# Designing an antibody Fv against ribosomal protein bS18

The target is bacterial small ribosomal subunit protein bS18: MKKQRTNRSRRHSTPESRRRVDINAEAIDFRNTDLLRKFTTESGRILPRRITGMPAKLHRKLTQEIKRARNLLLLK

The starting Fv, numbered sequentially along each chain, is: VH: QVQLQQSGPELVRPGASVKMSCKASGYTFTSHFMHWVKQRPGQALEWIGMINVKNDVVTLNQKFRGKATLNVDKSSNTAYMQLSSLTSEDSAVYYCARDSKGLDYWGQGTTLTVSS VL: DIQMTQSPASLSASVGETVTITCRASENVRIYLTWYQQKQGKSPQLLVYNANNLAEGVPSRFSGSGSGTQFSLKINSLQPEDFGGYFCQHQHQVPLTFGGGTKLEVK

The two are predicted to dock like this:
Amino acid sequence: MKKQRTNRSRRHSTPESRRRVDINAEAIDFRNTDLLRKFTTESGRILPRRITGMPAKLHRKLTQEIKRARNLLLLK
Amino acid sequence: QVQLQQSGPELVRPGASVKMSCKASGYTFTSHFMHWVKQRPGQALEWIGMINVKNDVVTLNQKFRGKATLNVDKSSNTAYMQLSSLTSEDSAVYYCARDSKGLDYWGQGTTLTVSS
Amino acid sequence: DIQMTQSPASLSASVGETVTITCRASENVRIYLTWYQQKQGKSPQLLVYNANNLAEGVPSRFSGSGSGTQFSLKINSLQPEDFGGYFCQHQHQVPLTFGGGTKLEVK
Repeated sequence: MKKQRTNRSRRHSTPESRRRVDINAEAIDFRNTDLLRKFTTESGRILPRRITGMPAKLHRKLTQEIKRARNLLLLK
Repeated sequence: QVQLQQSGPELVRPGASVKMSCKASGYTFTSHFMHWVKQRPGQALEWIGMINVKNDVVTLNQKFRGKATLNVDKSSNTAYMQLSSLTSEDSAVYYCARDSKGLDYWGQGTTLTVSS
Repeated sequence: DIQMTQSPASLSASVGETVTITCRASENVRIYLTWYQQKQGKSPQLLVYNANNLAEGVPSRFSGSGSGTQFSLKINSLQPEDFGGYFCQHQHQVPLTFGGGTKLEVK
């Protein structure tokens, strides 16, 4: 569950370390199921904000697009 | 320039099957979903389903399960739809449409006539 | 299935007038509503996505509004090329249903 887009190699073992903090908001889209799946657990639960390291607004968009993808039968 | 070129009109008998095509050009075929839509004269458009061209995952309208089959050929940038067990209710214009921020490019349509 | 009800089904107007077409969803579709134009004998063209965003190349005289279950498409200062059919579609859940359409005719 990892995608290398940035040169930030800081940290880490803390659950609050930033993963994909530089993700473009437009990439967070229900059609991009590969990206969205990286922010869910094996059981399908959405990762909490402290683990994703996202700003609140971006994490809300992530949640919305994951829920939309479920409604469209693209994610479990 | 994005284009979706659909196969020509079809005249078929009841009970047959037909396979129609939608050739994409002018964009990266695997970066977008492809939708299929049915239009009968004087009626609302009907959404048949969509295919994620990257991973071949198909999502169908329940109404079209057992009727429509969606496929893609990535090497030829072509989407396909097969309709089986045709009846006069299947006579319509069928569109393919690319999904970006909505169905932003549509093919010209394939007219299917099922003669009874 | 979420049903999309458009009104009016038919509308007559003159060039220069402003018209509004509405679309009602039987269930909450949030903002996930698109508008299309379809001229007779042609394939549809995208006008508006996510309720209020104009598609590329669409004139600014078109605007969309609404959320939840009530949506409108407004066309300011009608041009001759604006006459034709208009359809809404939701993209909230499967199946992605269309409205019954509105035929905009020259008076």

All structures and effects on binding described here are computed predictions, untested by experiment.

## Round 1: heavy-chain F33D

Heavy-chain F33D ranks far lower than the starting design. The original phenylalanine, in CDR-H1, rests against target R31 and L74, while the aspartate variant cannot be placed reliably on the target. An acid might seem a good partner for arginine, but it probably cannot replace the ring's broad nonpolar surface.

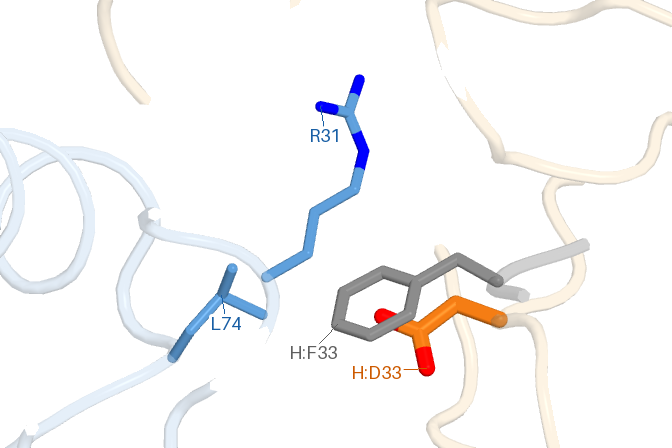
Heavy-chain F33D is shown with the old side chain in gray, the new one in orange, and target R31 and L74 in blue. Here and below, any dashes link polar atoms that lie close in one sampled model; some don't hold up in repeat predictions, and the text doesn't count them.

## Round 2: heavy-chain F33Y + light-chain N50E

Heavy-chain F33Y + light-chain N50E underperforms the starting design in silico. Tyrosine preserves the ring's contacts and adds a hydrogen bond to the backbone of target R31. In CDR-L2, glutamate only grazes target R68, as asparagine does. These contacts do not explain the decline.

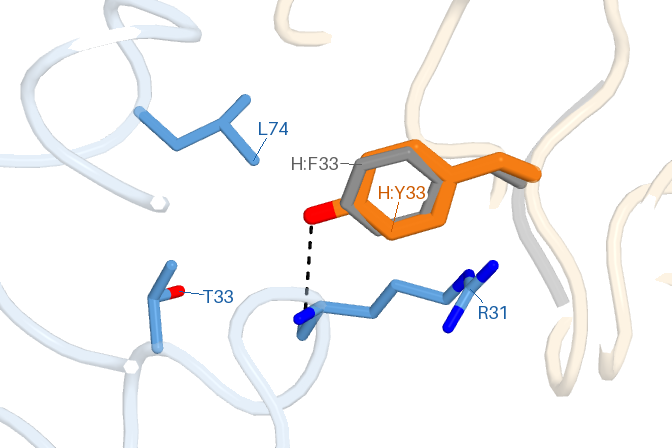
Heavy-chain F33Y appears with target R31, T33 and L74.

## Round 3: heavy-chain F33V + M50V

Heavy-chain F33V + M50V is computed to be highly unfavorable, and no dependable complex emerges. In the starting design, heavy-chain F33 and M50, the latter in CDR-H2, both lie against target L74. Valine is hydrophobic too, but may be too short at either or both positions.

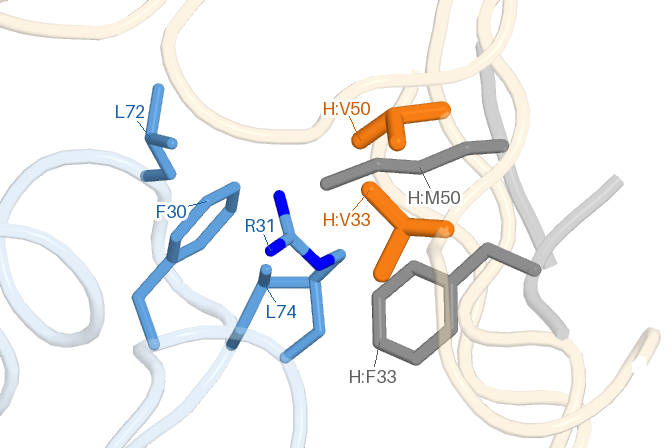
Heavy-chain F33V + M50V is drawn with target F30, R31, L72 and L74.

## Round 4: heavy-chain T59R + light-chain Q93N

Heavy-chain T59R + light-chain Q93N ranks lower than the start. In CDR-H2, arginine keeps threonine's contact with target L73 and adds a hydrogen bond to its backbone. In CDR-L3, asparagine still meets target N71.

Nearby, however, light-chain Q91 loses its backbone hydrogen bond to target R68, and light-chain V94 loses its backbone pairing with target N71 and its contact with L73. Those losses plausibly outweigh the gain.

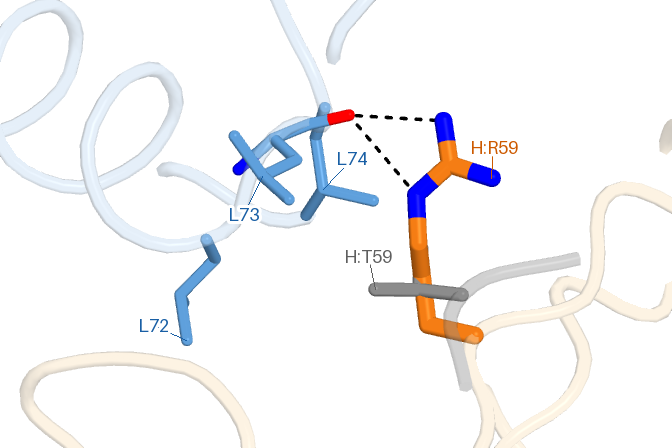
Heavy-chain T59R is shown with target L72, L73 and L74.

## Round 5: heavy-chain F33Q + G102Y

Heavy-chain F33Q + G102Y is expected to hurt greatly, and the model finds no convincing arrangement of the partners. Glutamine removes the ring beside target R31 and L74, while tyrosine adds bulk at a CDR-H3 glycine that only brushes R31. Either could be responsible.

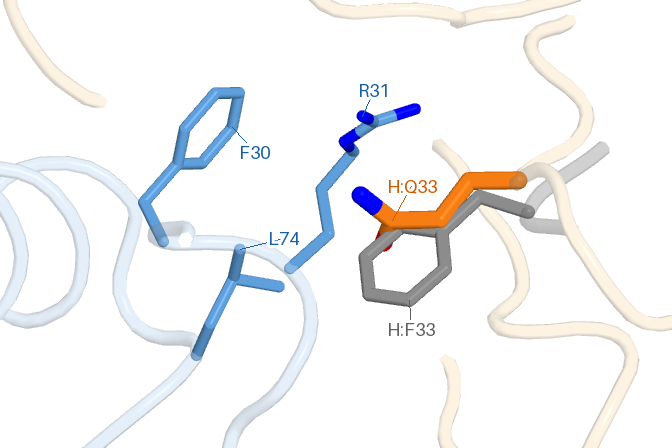
Heavy-chain F33Q appears with target F30, R31 and L74.

## Round 6: heavy-chain K54Y + D99S

Heavy-chain K54Y + D99S ranks far lower than the start, which remains the best design so far. The original CDR-H2 lysine forms a salt bridge with target D34, and the CDR-H3 aspartate with target R31. The variant has no trustworthy placement, perhaps because neutral side chains cannot sustain this charge pairing.

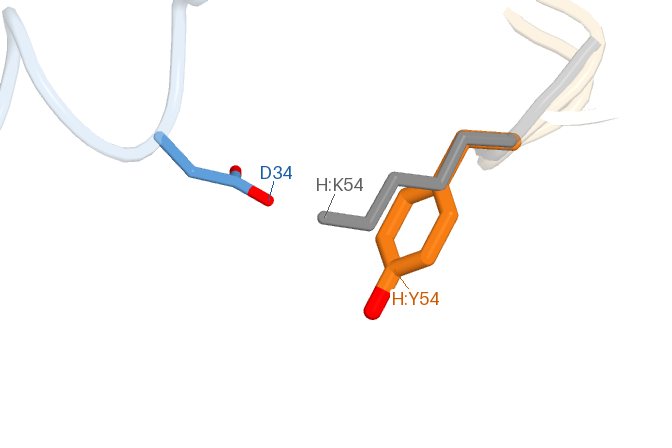
Heavy-chain K54Y, overlaid on the earlier design's pose, is shown with target D34.

## Round 7: heavy-chain V57K + light-chain Q91M

Heavy-chain V57K + light-chain Q91M outperforms the start in silico, and both replacements carry forward. The CDR-H2 valine makes no lasting target contact, whereas the longer lysine reaches target L74. Methionine retains the hydrogen bond to target R68, which uses the antibody backbone and so does not require glutamine. Added packing may help, though the replacements' effects cannot be separated.

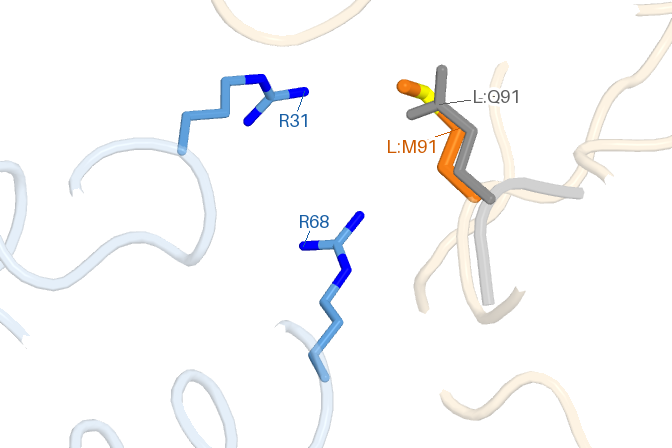
Light-chain Q91M is drawn with target R31 and R68.

## Round 8: heavy-chain S100D + light-chain Y32R

Against the new best design so far, heavy-chain S100D + light-chain Y32R is computed to be strongly unfavorable. In CDR-L1, arginine lies against target R68 as tyrosine does and gains a salt bridge with target E65, but it brings positive charge close to R68. The backbone hydrogen bond from heavy-chain position 100 to target R31 disappears, as does the bridge from heavy-chain K54 to target D34. Repulsion and lost bonds likely cost more than the new bridge returns.

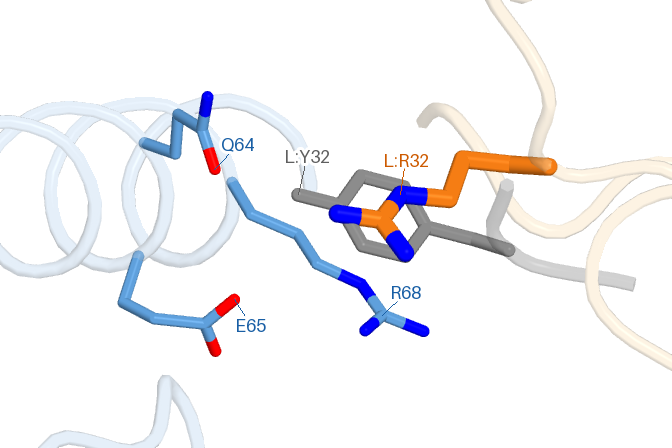
Light-chain Y32R appears with target Q64, E65 and R68.

## Round 9: heavy-chain F33I + K57L + light-chain Y32Q

Heavy-chain F33I + K57L + light-chain Y32Q underperforms by a wide margin in silico. Each new residue keeps its predecessor's partners: isoleucine meets target R31 and L74, leucine meets target L74, and glutamine meets target R68. The contacts leave this large drop unexplained.

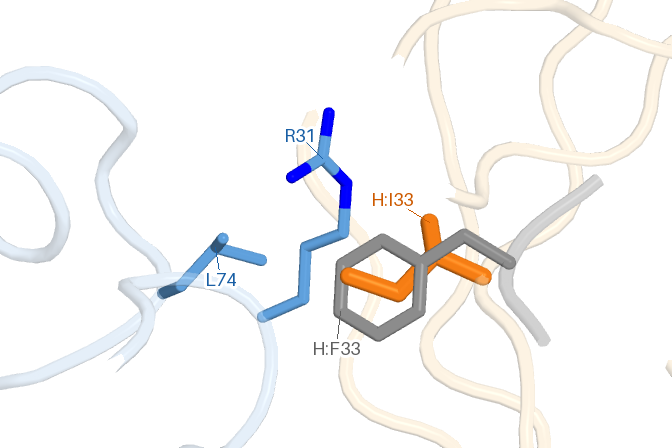
Heavy-chain F33I is shown with target R31 and L74.

## Round 10: heavy-chain K54T + D99L

Heavy-chain K54T + D99L is expected to hurt. Threonine gives up lysine's salt bridge with target D34 and finds no stable partner. Leucine sits against target F30 and R31 but cannot reproduce aspartate's bridge to R31. Nonpolar contact appears to be an incomplete substitute for the paired charges.

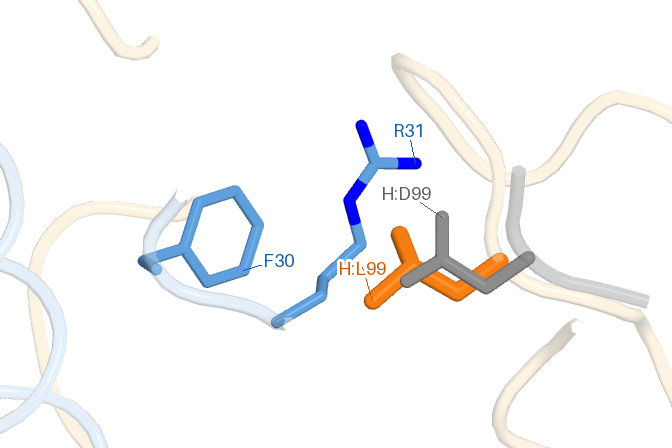
Heavy-chain D99L is drawn with target F30 and R31.

## Round 11: light-chain Q93K

Light-chain Q93K ranks about level with the best design so far and is not kept. Lysine lies against target N71 just as glutamine does, suggesting that this contact does not depend on the glutamine's amide.

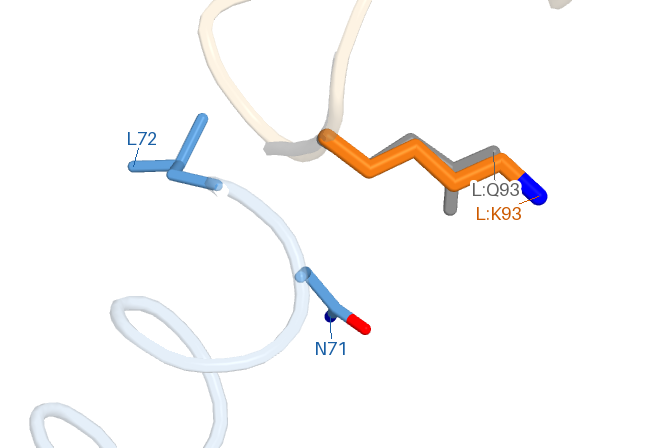
Light-chain Q93K appears with target N71 and L72.

## Round 12: light-chain Y32N

Light-chain Y32N ranks higher and joins the best design so far. Tyrosine simply rests against target R68, while asparagine keeps the contact and adds a hydrogen bond. Light-chain N50 also gains a hydrogen bond to target R68, and light-chain R30 to target Q64, although heavy-chain K57 leaves target L74.

As the only replacement, Y32N accounts for the gain. Its short, neutral amide can accept a hydrogen bond from arginine and may let neighboring polar groups approach. The longer glutamine in round 9 shows no such bond.

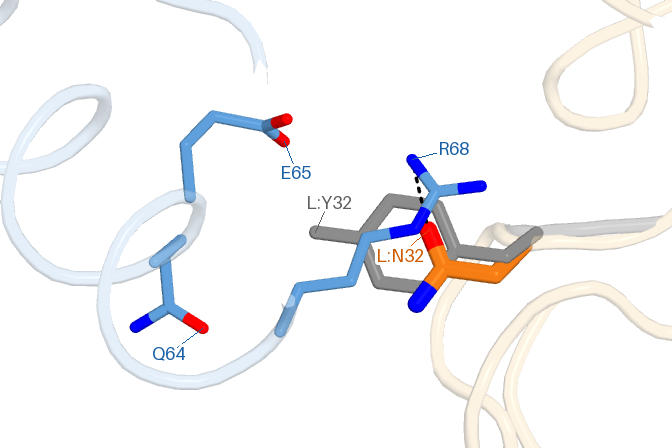
Light-chain Y32N is shown with target Q64, E65 and R68.

## Round 13: heavy-chain D99N

Heavy-chain D99N is computed to be very unfavorable, leaving the antibody's placement uncertain. Asparagine has nearly the shape of aspartate but lacks the charge for a salt bridge with target R31. This isolated change strongly suggests that the charge itself matters, in keeping with rounds 6 and 10.

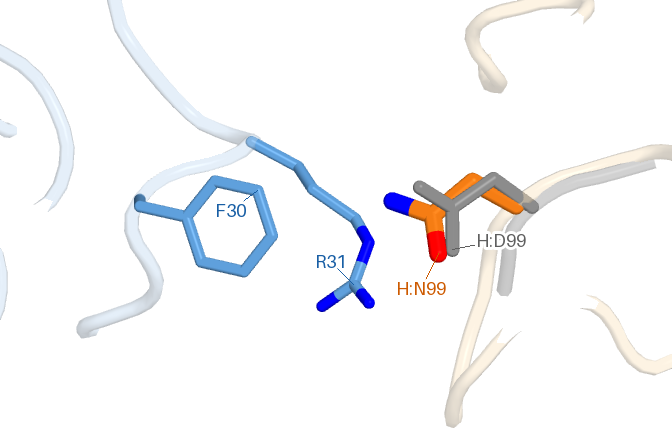
Heavy-chain D99N, overlaid on the earlier design's pose, appears with target F30 and R31.

## Round 14: heavy-chain K101G + light-chain N50Y

With heavy-chain K101G + light-chain N50Y, the design ranks far lower and yields no reliable complex. The original CDR-H3 lysine only skims target E26 and R31, while the asparagine hydrogen-bonds to target R68. Glycine may loosen its loop, or tyrosine may crowd the polar groups around R68.

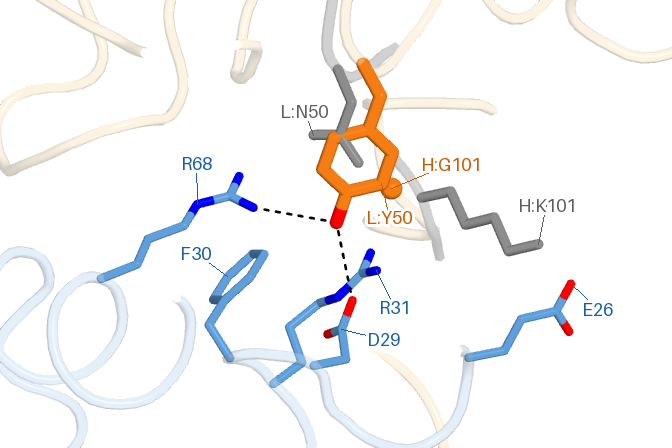
Heavy-chain K101G + light-chain N50Y is drawn with target E26, D29, F30, R31 and R68.

## Round 15: heavy-chain G102Y

On its own, heavy-chain G102Y underperforms severely in silico. Like glycine, tyrosine hardly reaches target R31. However, the backbone hydrogen bond to R31 shifts from heavy-chain S100 to K101, and light-chain N50 loses its bond to target R68. Glycine probably permits a loop shape that the bulky ring disturbs.

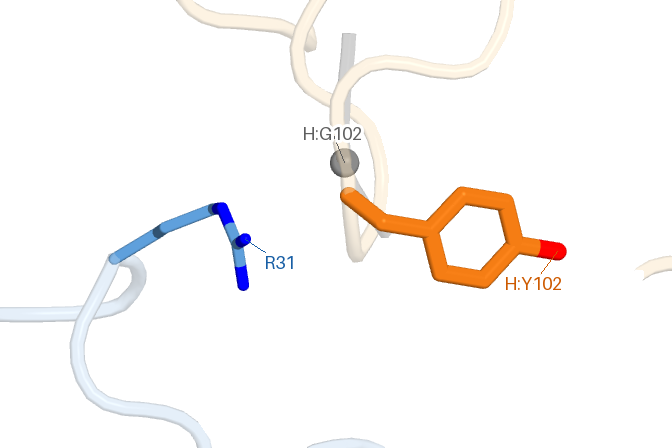
Heavy-chain G102Y is shown with target R31.

## Round 16: heavy-chain N55K + light-chain Q93I + L96I

Heavy-chain N55K + light-chain Q93I + L96I is expected to help, and all three replacements are kept. In CDR-H2, where asparagine has no persistent contact, lysine forms a salt bridge with target D34, despite the like charge of target R37 nearby.

In CDR-L3, the isoleucines at 93 and 96 preserve contacts with target N71 and L72, respectively, and light-chain M91 now reaches target F30. Charge pairing and improved packing may both contribute, but no single replacement can be credited.

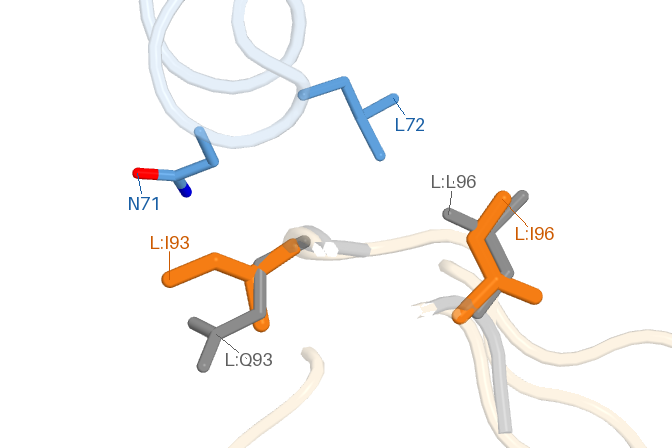
Light-chain Q93I + L96I appears with target N71 and L72.

## Round 17: heavy-chain G102Y + light-chain I93G

Heavy-chain G102Y + light-chain I93G ranks far lower than the best design so far. Glycine reduces isoleucine's packing against target N71 to a glancing touch, and tyrosine finds no consistent partner. Heavy-chain K101 gains contact with target D29, but heavy-chain K54 loses its bridge to target D34. Heavy-chain S100 and light-chain N50 lose their hydrogen bonds as in round 15, so the tyrosine could explain much of the decline.

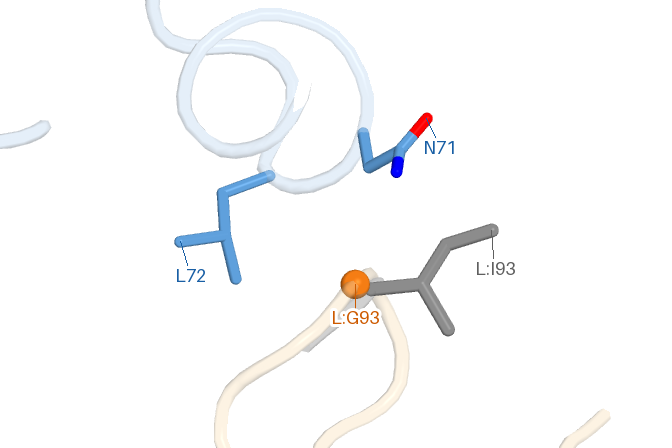
Light-chain I93G is drawn with target N71 and L72.

## The final design

The overall best design comes from round 16 and ranks far higher than the start, with a confidently predicted interface. It carries heavy-chain N55K + V57K and light-chain Y32N + Q91M + Q93I + L96I.

Its sequence is: VH: QVQLQQSGPELVRPGASVKMSCKASGYTFTSHFMHWVKQRPGQALEWIGMINVKKDKVTLNQKFRGKATLNVDKSSNTAYMQLSSLTSEDSAVYYCARDSKGLDYWGQGTTLTVSS VL: DIQMTQSPASLSASVGETVTITCRASENVRINLTWYQQKQGKSPQLLVYNANNLAEGVPSRFSGSGSGTQFSLKINSLQPEDFGGYFCQHMHIVPITFGGGTKLEVK

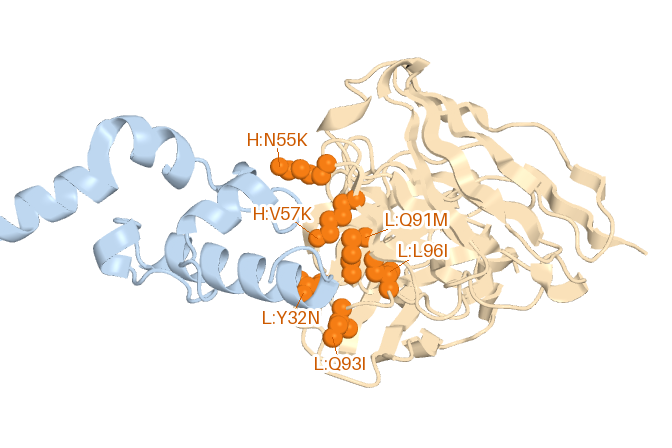
The whole final complex shows the target in pale blue, the binder in pale orange, and side chains that differ from the start as orange spheres.

## What this target wants from a binder

Around target R31, the predictions favor an acid at heavy-chain 99, phenylalanine at heavy-chain 33, and a backbone hydrogen bond from heavy-chain S100. Facing target D34, they favor positive charge, supplied by heavy-chain K54 and K55.

At target R68, the preferred partners are short, neutral amides at light-chain 32 and 50, together with the backbone of light-chain M91, whose side chain meets target F30. Light-chain R30 adds a hydrogen bond to target Q64.

The target stretch from N71 to L74 is covered by mostly nonpolar side chains: heavy-chain F33, M50 and T59, and light-chain I93, V94 and I96. Light-chain V94 also pairs its backbone with that of target N71.

The predictions disfavor removing the charge at heavy-chain 99, losing the ring at heavy-chain 33, and putting tyrosine in place of heavy-chain G102. Combined replacements suggest, less directly, avoiding positive charge beside target R68 and disturbance of the CDR-L3 backbone bonds. A new contact is best judged together with what the rest of the interface gains or loses.